A histidine stands out on a loop of our target, the only one in a site otherwise rich in aromatic, aliphatic and charged side chains. The target is a DUF3024 domain-containing protein from Vibrionaceae, and the binder is a nanobody with three binding loops, CDR1, CDR2 and CDR3.

Target sequence: MTFSIEEKSDYEVAIKKLLENRAERAKSNGVDLGYRFKRHSIEIFECHPSELHEAGYFEFKVAKVTFVKTKQHWNIYRITGNLKWVSYRRCPGVVALNDALTVIEQDEDRLFWGVAC

Starting nanobody: QVQLQESGGGLVQAGGSLRLSCAASGSGFIILGMGWYRQAPGKEREFVATILGGGNPDYADSVKGRFTISRDNAKNTVYLQMNSLKPEDTAVYYCAVAVVTASGIEQFYLYWGQGTQVTVSS

This is the structural model for those sequences.
């Protein structure tokens, strides 16, 4: 069960705007930004250069947003030091994807972005 | 391999302070985050504090304002400054370290220390 092609196309517009807004901060900290769709979730991550990895980088998990069809809203998750996705307490869920992405972009509590700020 | 060395536990009077340390050593990994968990007798292990990436520290509500986590990246060491200690803080405190290794670009691994006893007497 995954997003449709049409849904992905709409969501990618919003996601790319978030990534564009953060692009300069990411570059100045030596990382690239990425995302992927997984079932009804969008995962956002930083690509960190690494000589340890054959691919030349690793992915630092920033955020996950999950669409809950029965509630017609998006849950917002952050990664913890215990390597689990947990609900973001300040704002656990919102109706619009753009609002979820804004919460992640602003990072008011500074708990999402790895190299921060 | 990741090796963790914890120190700084002990016995302290209520209202006192302790500082825990956990140093990570070894090769073949990159540290993403470090933190502390605790387990009191007869209870499940619970979250205390973490620093992940360059973000702000995250604390359990029960310790916020009393405990401070900090990190020395040059030494791969995490600290937990515990102030205003209460008998309820009595537990074995475990260092936890989140890493990536060469085998995966998105696979995180969690390593645990052996634990250090903290006892707060009334």

Residues are numbered sequentially along each chain, not by an antibody scheme. Every structure and outcome here is a computed prediction, untested by experiment. Each design is built on and compared with the current lead, initially the starting nanobody.

What happens if we change the binder's Tyr109 to Ile, in CDR3?

Result: Predicted affinity falls. The tyrosine only grazes the target's Leu83, yet with isoleucine the nanobody cannot be placed reliably on the target. So marginal a contact does not explain the loss, and Tyr109 stays.

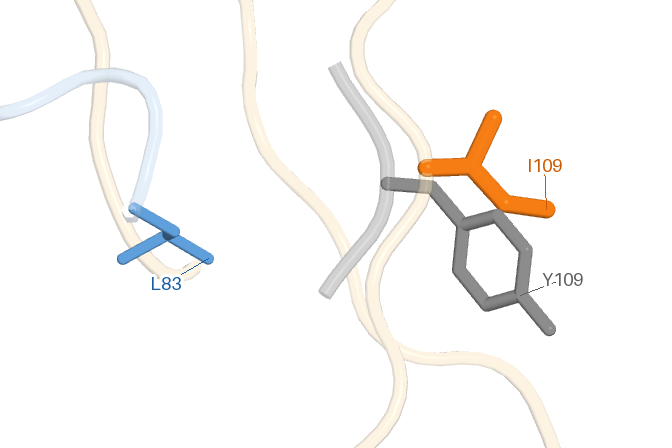
Tyr109 to Ile beside target Leu83, with the old side chain in gray, the new one in orange and the target in blue. Only one of the repeated predictions is pictured each time, with dashes for its possible hydrogen bonds; only those that persist from model to model count as bonds in the text.

How does the binder respond to Ile30 to Leu, a swap of isomers in CDR1?

Result: There is a large predicted loss. Ile30 rests against the target's Leu52 and Phe58, while the leucine design has no dependable binding geometry. Leucine is similarly hydrophobic but branches farther from the backbone, which suggests that this patch is sensitive to shape.

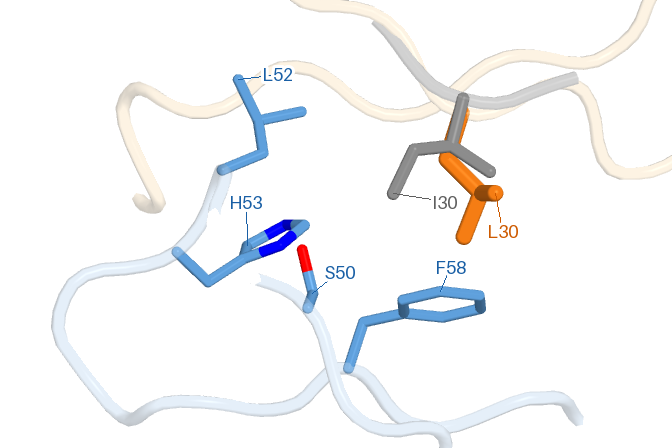
Ile30 to Leu, overlaid on the current lead's pose near target Leu52, His53 and Phe58.

And the same swap in CDR3, Ile105 to Leu?

Result: The design ranks worse. Ile105 lies against the target's His53, Tyr57 and Phe58, and forms a backbone hydrogen bond with target Glu59. The leucine design's placement is uncertain, so we cannot tell which of these contacts suffers.

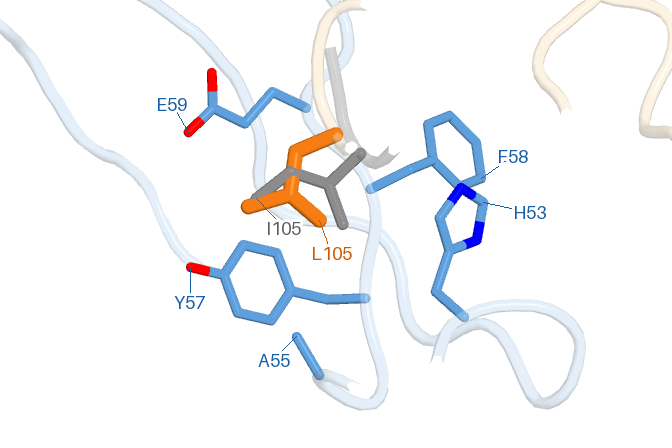
Ile105 to Leu among target His53, Tyr57, Phe58 and Glu59.

Suppose we combine Thr50 to Ala in CDR2 with Thr101 to Ser and Ile105 to Glu in CDR3?

Result: Predicted affinity falls sharply, and the starting nanobody remains the current lead. There, Thr50 touches target Gly81 and the backbone of Thr101 hydrogen-bonds to target His53. The new design gives no convincing complex. A charge where Ile105 meets aromatic rings could be costly, but any of the three changes may contribute.

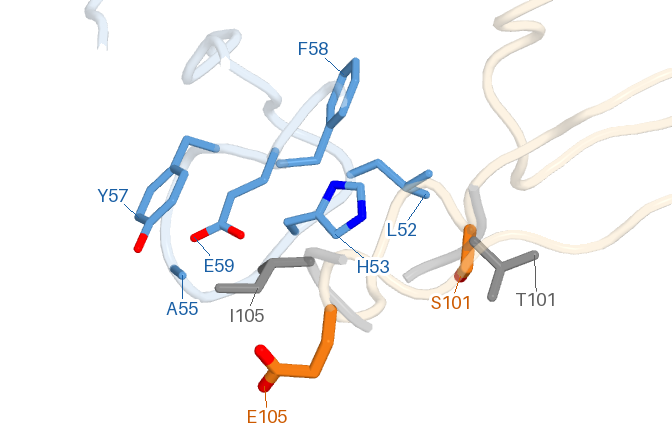
Ile105 to Glu and Thr101 to Ser, overlaid on the current lead's pose near target His53, Tyr57, Phe58 and Glu59.

What about Gly55 to Arg in CDR2, with Gly104 to Ala and Ile105 to Leu in CDR3?

Result: Predicted affinity rises, and all three changes enter the current lead. Gly55 merely skims the target's Arg110, Trp113 and Gly114. Arg55 lies against target Phe60, Leu111 and Phe112 and hydrogen-bonds to the Leu111 backbone. Arginine suits such a spot, with a long stem for hydrophobic neighbours and a tip that donates hydrogen bonds.

In CDR3, Ala104 keeps glycine's backbone bond to target His53. Leu105 keeps the bond to target Glu59 and the contact with Tyr57, but trades His53 and Phe58 for Ala55. The binder's Phe108 also reaches target Phe60. Since Leu105 alone ranks worse, Arg55 is a plausible source of the gain, though it is not tested separately.

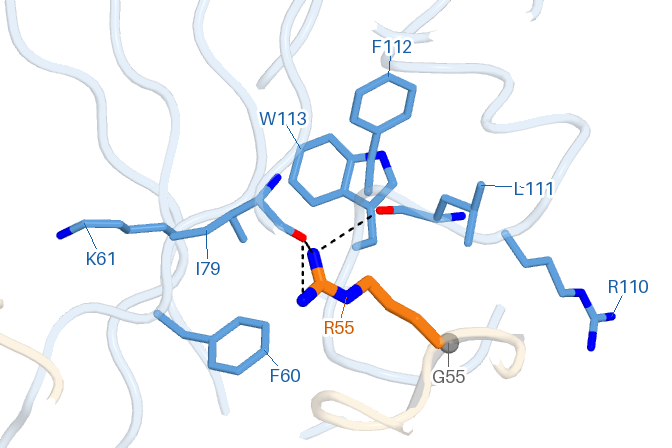
Gly55 to Arg among target Phe60, Leu111, Phe112 and Trp113.

What would you expect from Phe29 to Gly, Asn56 to Tyr and Glu106 to Arg, one in each binder loop?

Result: The set is predicted to diminish binding greatly, and no reliable complex emerges. Phe29 hardly meets target Leu52, but Asn56 hydrogen-bonds to the backbones of target Asp109 and Arg110, an arrangement a bulky ring may disturb. Arginine at 106 might suit the target's nearby Glu43 and Glu59, yet it forfeits a salt bridge with target Arg36. These effects cannot be separated.

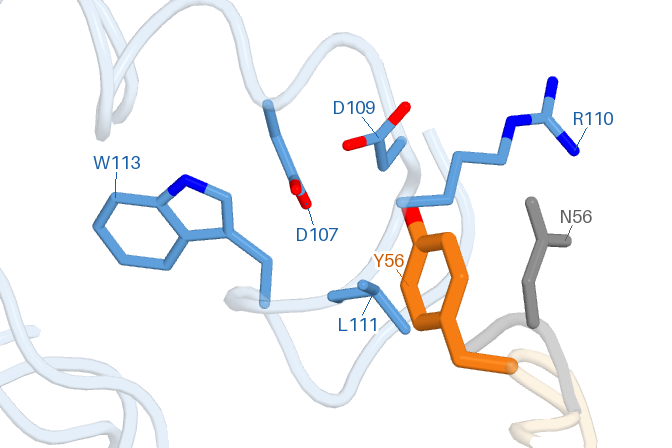
Asn56 to Tyr, overlaid on the current lead's pose near target Asp109, Arg110 and Leu111.

What does a larger side chain do in CDR3, with Ser103 to Tyr?

Result: The change is predicted to be harmless but brings no gain, so it is not kept. Neither residue makes a lasting contact with the target, which probably explains the indifference.

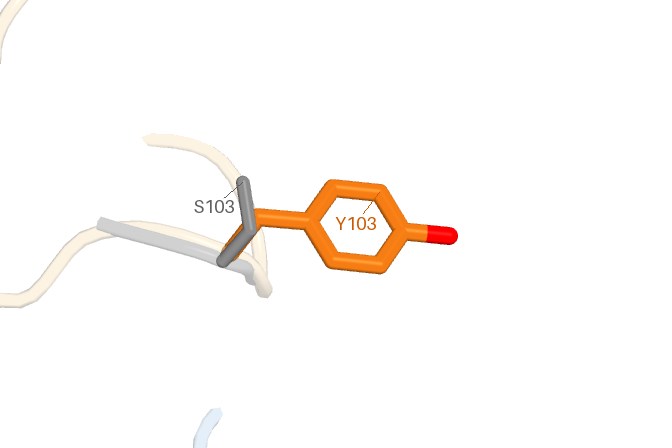
Ser103 to Tyr, with no target residue close enough to draw.

How does Thr50 to Lys fare in CDR2?

Result: It ranks far worse. Thr50 sits against Gly81 in a target loop, and the lysine design finds no well-defined position. Glycine lets a partner come right up to the backbone, so there may be little room for a long, charged side chain.

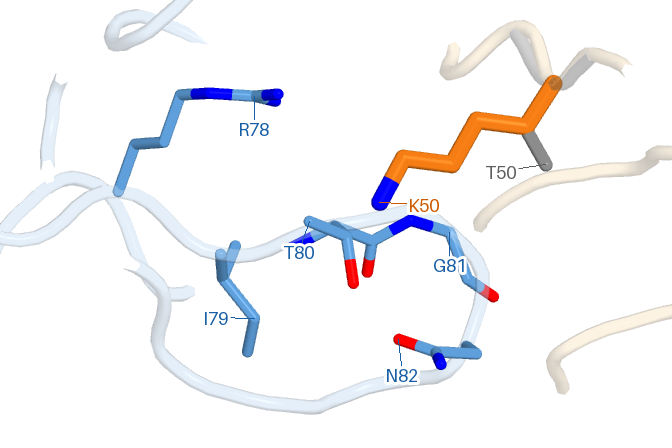
Thr50 to Lys, overlaid on the current lead's pose near target Arg78, Thr80 and Gly81.

What if we shorten two CDR3 residues, Ala102 to Gly and Leu105 to Val?

Result: This is a predicted gain, and the pair joins the current lead. Ala102 leans on target Leu52, whereas Gly102 only brushes Leu52 and His53. Val105 gives up target Ala55, lies against Tyr57 and Glu59, and retains the backbone bond to Glu59.

Meanwhile, the binder's Thr101 and Ala104 lose their bonds to target His53, and Glu106 loses its salt bridge, so the contacts do not readily explain the gain. Perhaps a flexible glycine and a compact valine let the loop settle with less strain.

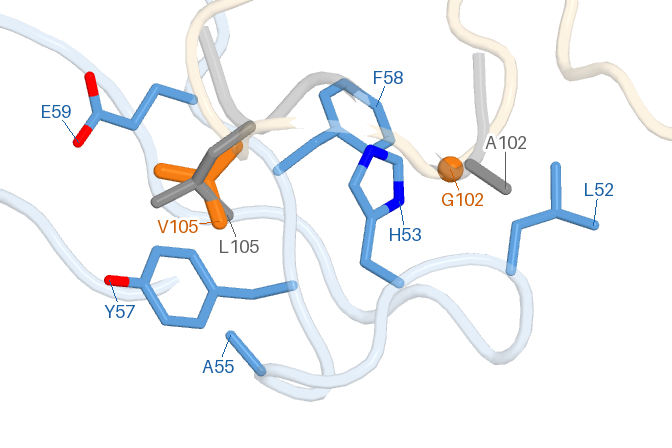
Leu105 to Val and Ala102 to Gly near target Leu52, His53, Tyr57 and Glu59.

With glycine now next door, how does the binder's Ser103 to Tyr behave?

Result: Predicted affinity is about the same, and serine stays. Either residue only skirts target His53, so the ring seems to have little to engage.

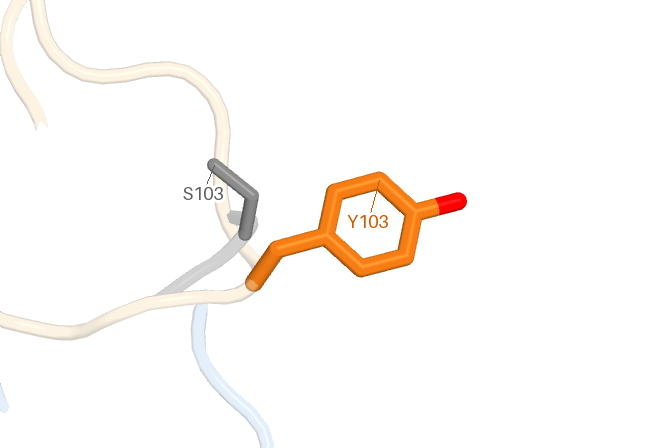
Ser103 to Tyr, with no target residue within drawing range.

What follows from Tyr109 to Ala in CDR3?

Result: The change is predicted to boost binding and is carried into the current lead. Tyrosine's faint touch on target Leu83 disappears, and alanine makes no lasting contact. Elsewhere, the binder's Leu52 gains target Gly81, and Arg55 shifts its packing from target Phe112 to Trp113 and Gly114. The binder's framework Tyr37 loses its hold on target Asn82.

The benefit therefore looks indirect. Isoleucine here ranks worse in the starting nanobody, so the effect may depend on alanine's small size or on the changes made since.

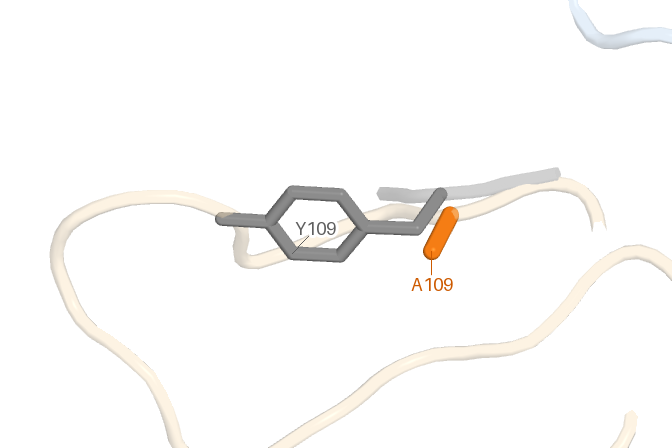
Tyr109 to Ala, with no target residue near enough to show.

Where do Gly33 to Leu in CDR1, plus Ala98 to Gly and Val105 to Leu in CDR3, take us?

Result: Predicted affinity falls steeply, leaving no trustworthy pose. In the current lead, neither Gly33 nor Val105 now holds a steady contact, while Ala98 presses on target Leu83. Losing that methyl group may matter, as may crowding from either leucine, but none can be singled out.

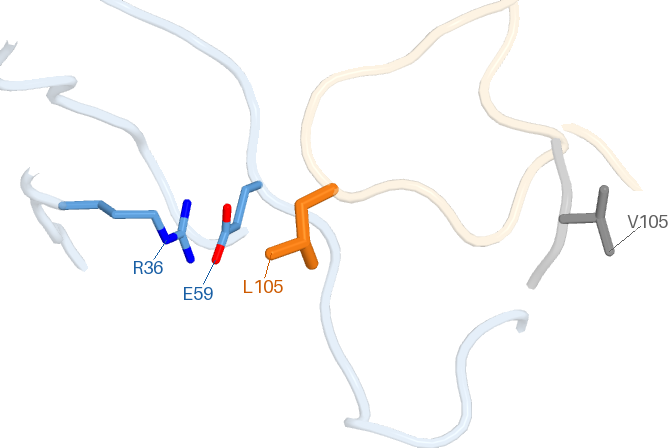
Val105 to Leu, overlaid on the current lead's pose near target Arg36 and Glu59.

How about the binder's Leu52 to Ile in CDR2, together with Val105 to Leu?

Result: The pair is predicted to be very harmful. Binder Leu52 nestles among target Phe60, Ile79, Gly81 and Leu83, whereas isoleucine reaches only Phe60. Arg55 also loses its packing against target Trp113 and Gly114. Position 105 has no stable contact before or after, which points to a poorer fit at 52 without proving it.

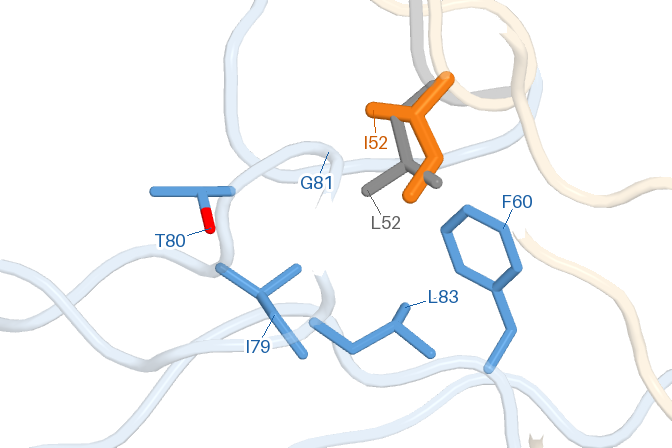
Binder Leu52 to Ile among target Phe60, Ile79, Gly81 and Leu83.

What does Gly54 to Asp do in CDR2?

Result: It brings a predicted loss. Asp54 keeps glycine's backbone bonds to target Arg110 and Gly114 and adds a contact with Val115. Its neighbour Arg55 gains a bond to the backbone of target Ile79 but comes away from Trp113 and Gly114. That exchange, or the cost of stripping water from aspartate, may outweigh the added contacts.

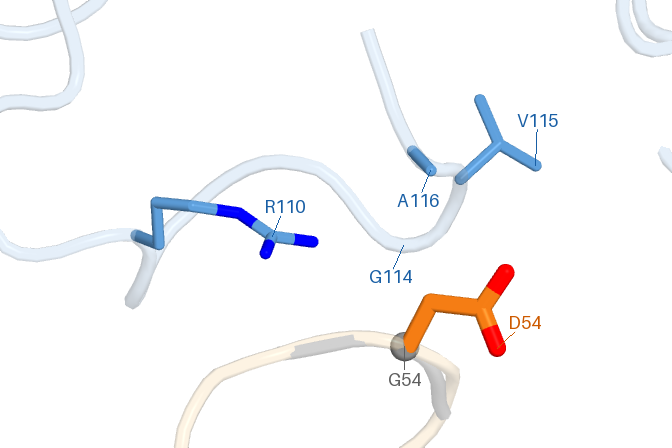
Gly54 to Asp near target Arg110, Gly114, Val115 and Ala116.

What happens with Ile30 to Phe, Asp58 to Gly and Gly102 to Ala, across the binder's three loops?

Result: The design ranks far worse and cannot be positioned with confidence. Ile30, which touches target Leu52, gives way to a larger ring, and Asp58 surrenders its salt bridge with target Arg78. Both are plausible costs. Restoring alanine at 102, where glycine makes only glancing contact, may also play a part.

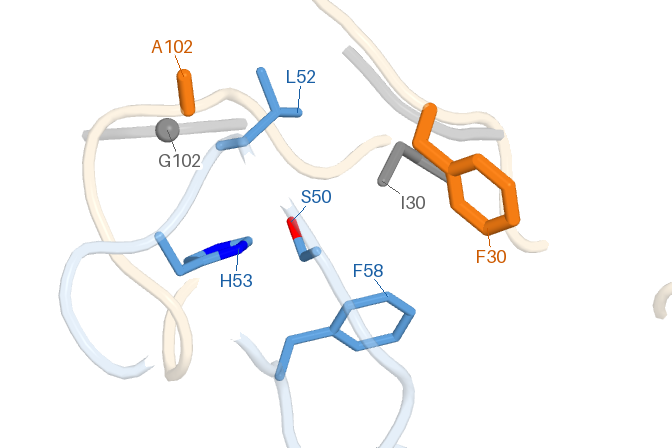
Ile30 to Phe and Gly102 to Ala, overlaid on the current lead's pose near target Leu52, His53 and Phe58.

And if the three loops instead carry Leu32 to Ile, Asn56 to Trp and Gln107 to Leu?

Result: The predicted loss is large, with no settled binding mode. In the current lead, Leu32 lies against target Phe58 and Phe60, Asn56 bonds to the target backbone at Asp109 and Arg110, and Gln107 touches target His53. Both designs with an aromatic residue at 56 rank far worse, hinting that a small polar residue fits better, although both carry other changes.

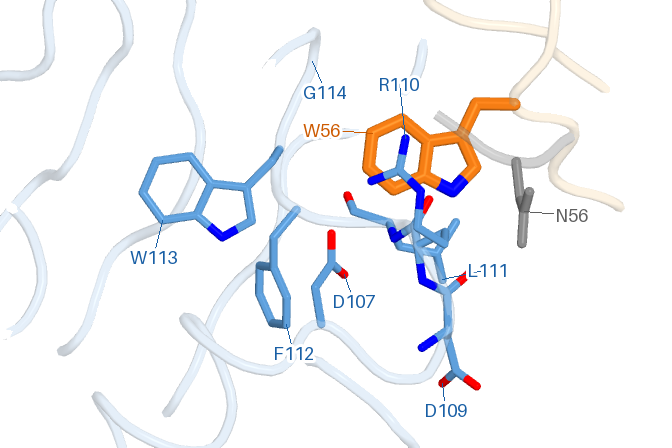
Asn56 to Trp, overlaid on the current lead's pose near target Asp109, Arg110 and Trp113.

How do Gly54 to Asp and Ser103 to Tyr behave together in the binder?

Result: Predicted affinity falls, and neither change is kept. Asp54 retains the bond to target Gly114, loses the one to Arg110, touches Val115 and Ala116, and bonds to the Ala116 backbone. Tyr103 only grazes target His53, to which Thr101 no longer bonds, while Val105 regains target Tyr57 and Glu59. Arg55 picks up target Phe112 but again leaves Trp113 and Gly114. The single changes suggest that aspartate is responsible.

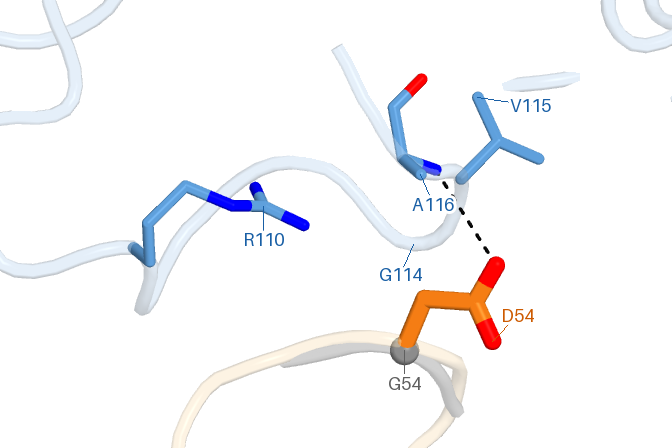
Gly54 to Asp beside target Arg110, Gly114, Val115 and Ala116.

The best design overall carries Gly55 to Arg, Ala102 to Gly, Gly104 to Ala, Ile105 to Val and Tyr109 to Ala. It ranks far better than the starting nanobody, and its interface is predicted with confidence.

Final nanobody: QVQLQESGGGLVQAGGSLRLSCAASGSGFIILGMGWYRQAPGKEREFVATILGGRNPDYADSVKGRFTISRDNAKNTVYLQMNSLKPEDTAVYYCAVAVVTGSAVEQFALYWGQGTQVTVSS

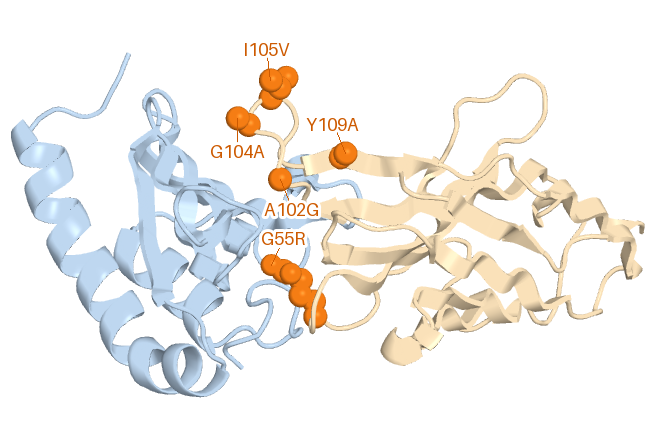
The whole final complex, with the target in pale blue, the binder in pale orange and the side chains that differ from the start as orange spheres.

So what does this target want from a binder? The predictions favor a closely fitted CDR2. That means a compact Thr50 against target Gly81, and a leucine at 52 among target Phe60, Ile79 and Leu83. They favor Gly54, a long Arg55 and a small, polar Asn56 along the target loop from Asp109 to Gly114, whose backbone offers hydrogen bonds. The binder's acidic Asp58 and Asp61 pair with target Arg78 and Arg89.

Hydrophobic side chains at binder positions 30, 32, 98, 100 and 108 cover the target's Leu52, Phe58, Phe60 and Leu83, while binder Thr101 and Gln107 meet the loop histidine, His53. In CDR3 the predictions also favor alanine at 109 and the pairing of Gly102 with Val105, and are indifferent between serine and tyrosine at 103.

They argue against leucine at 30, lysine at 50, aspartate at 54 and isoleucine at 109, and less certainly against isoleucine at 52 or aromatic rings at 56. Where the binder already fits snugly, they favor preserving the side chain's shape, since even an isomer can lower predicted affinity.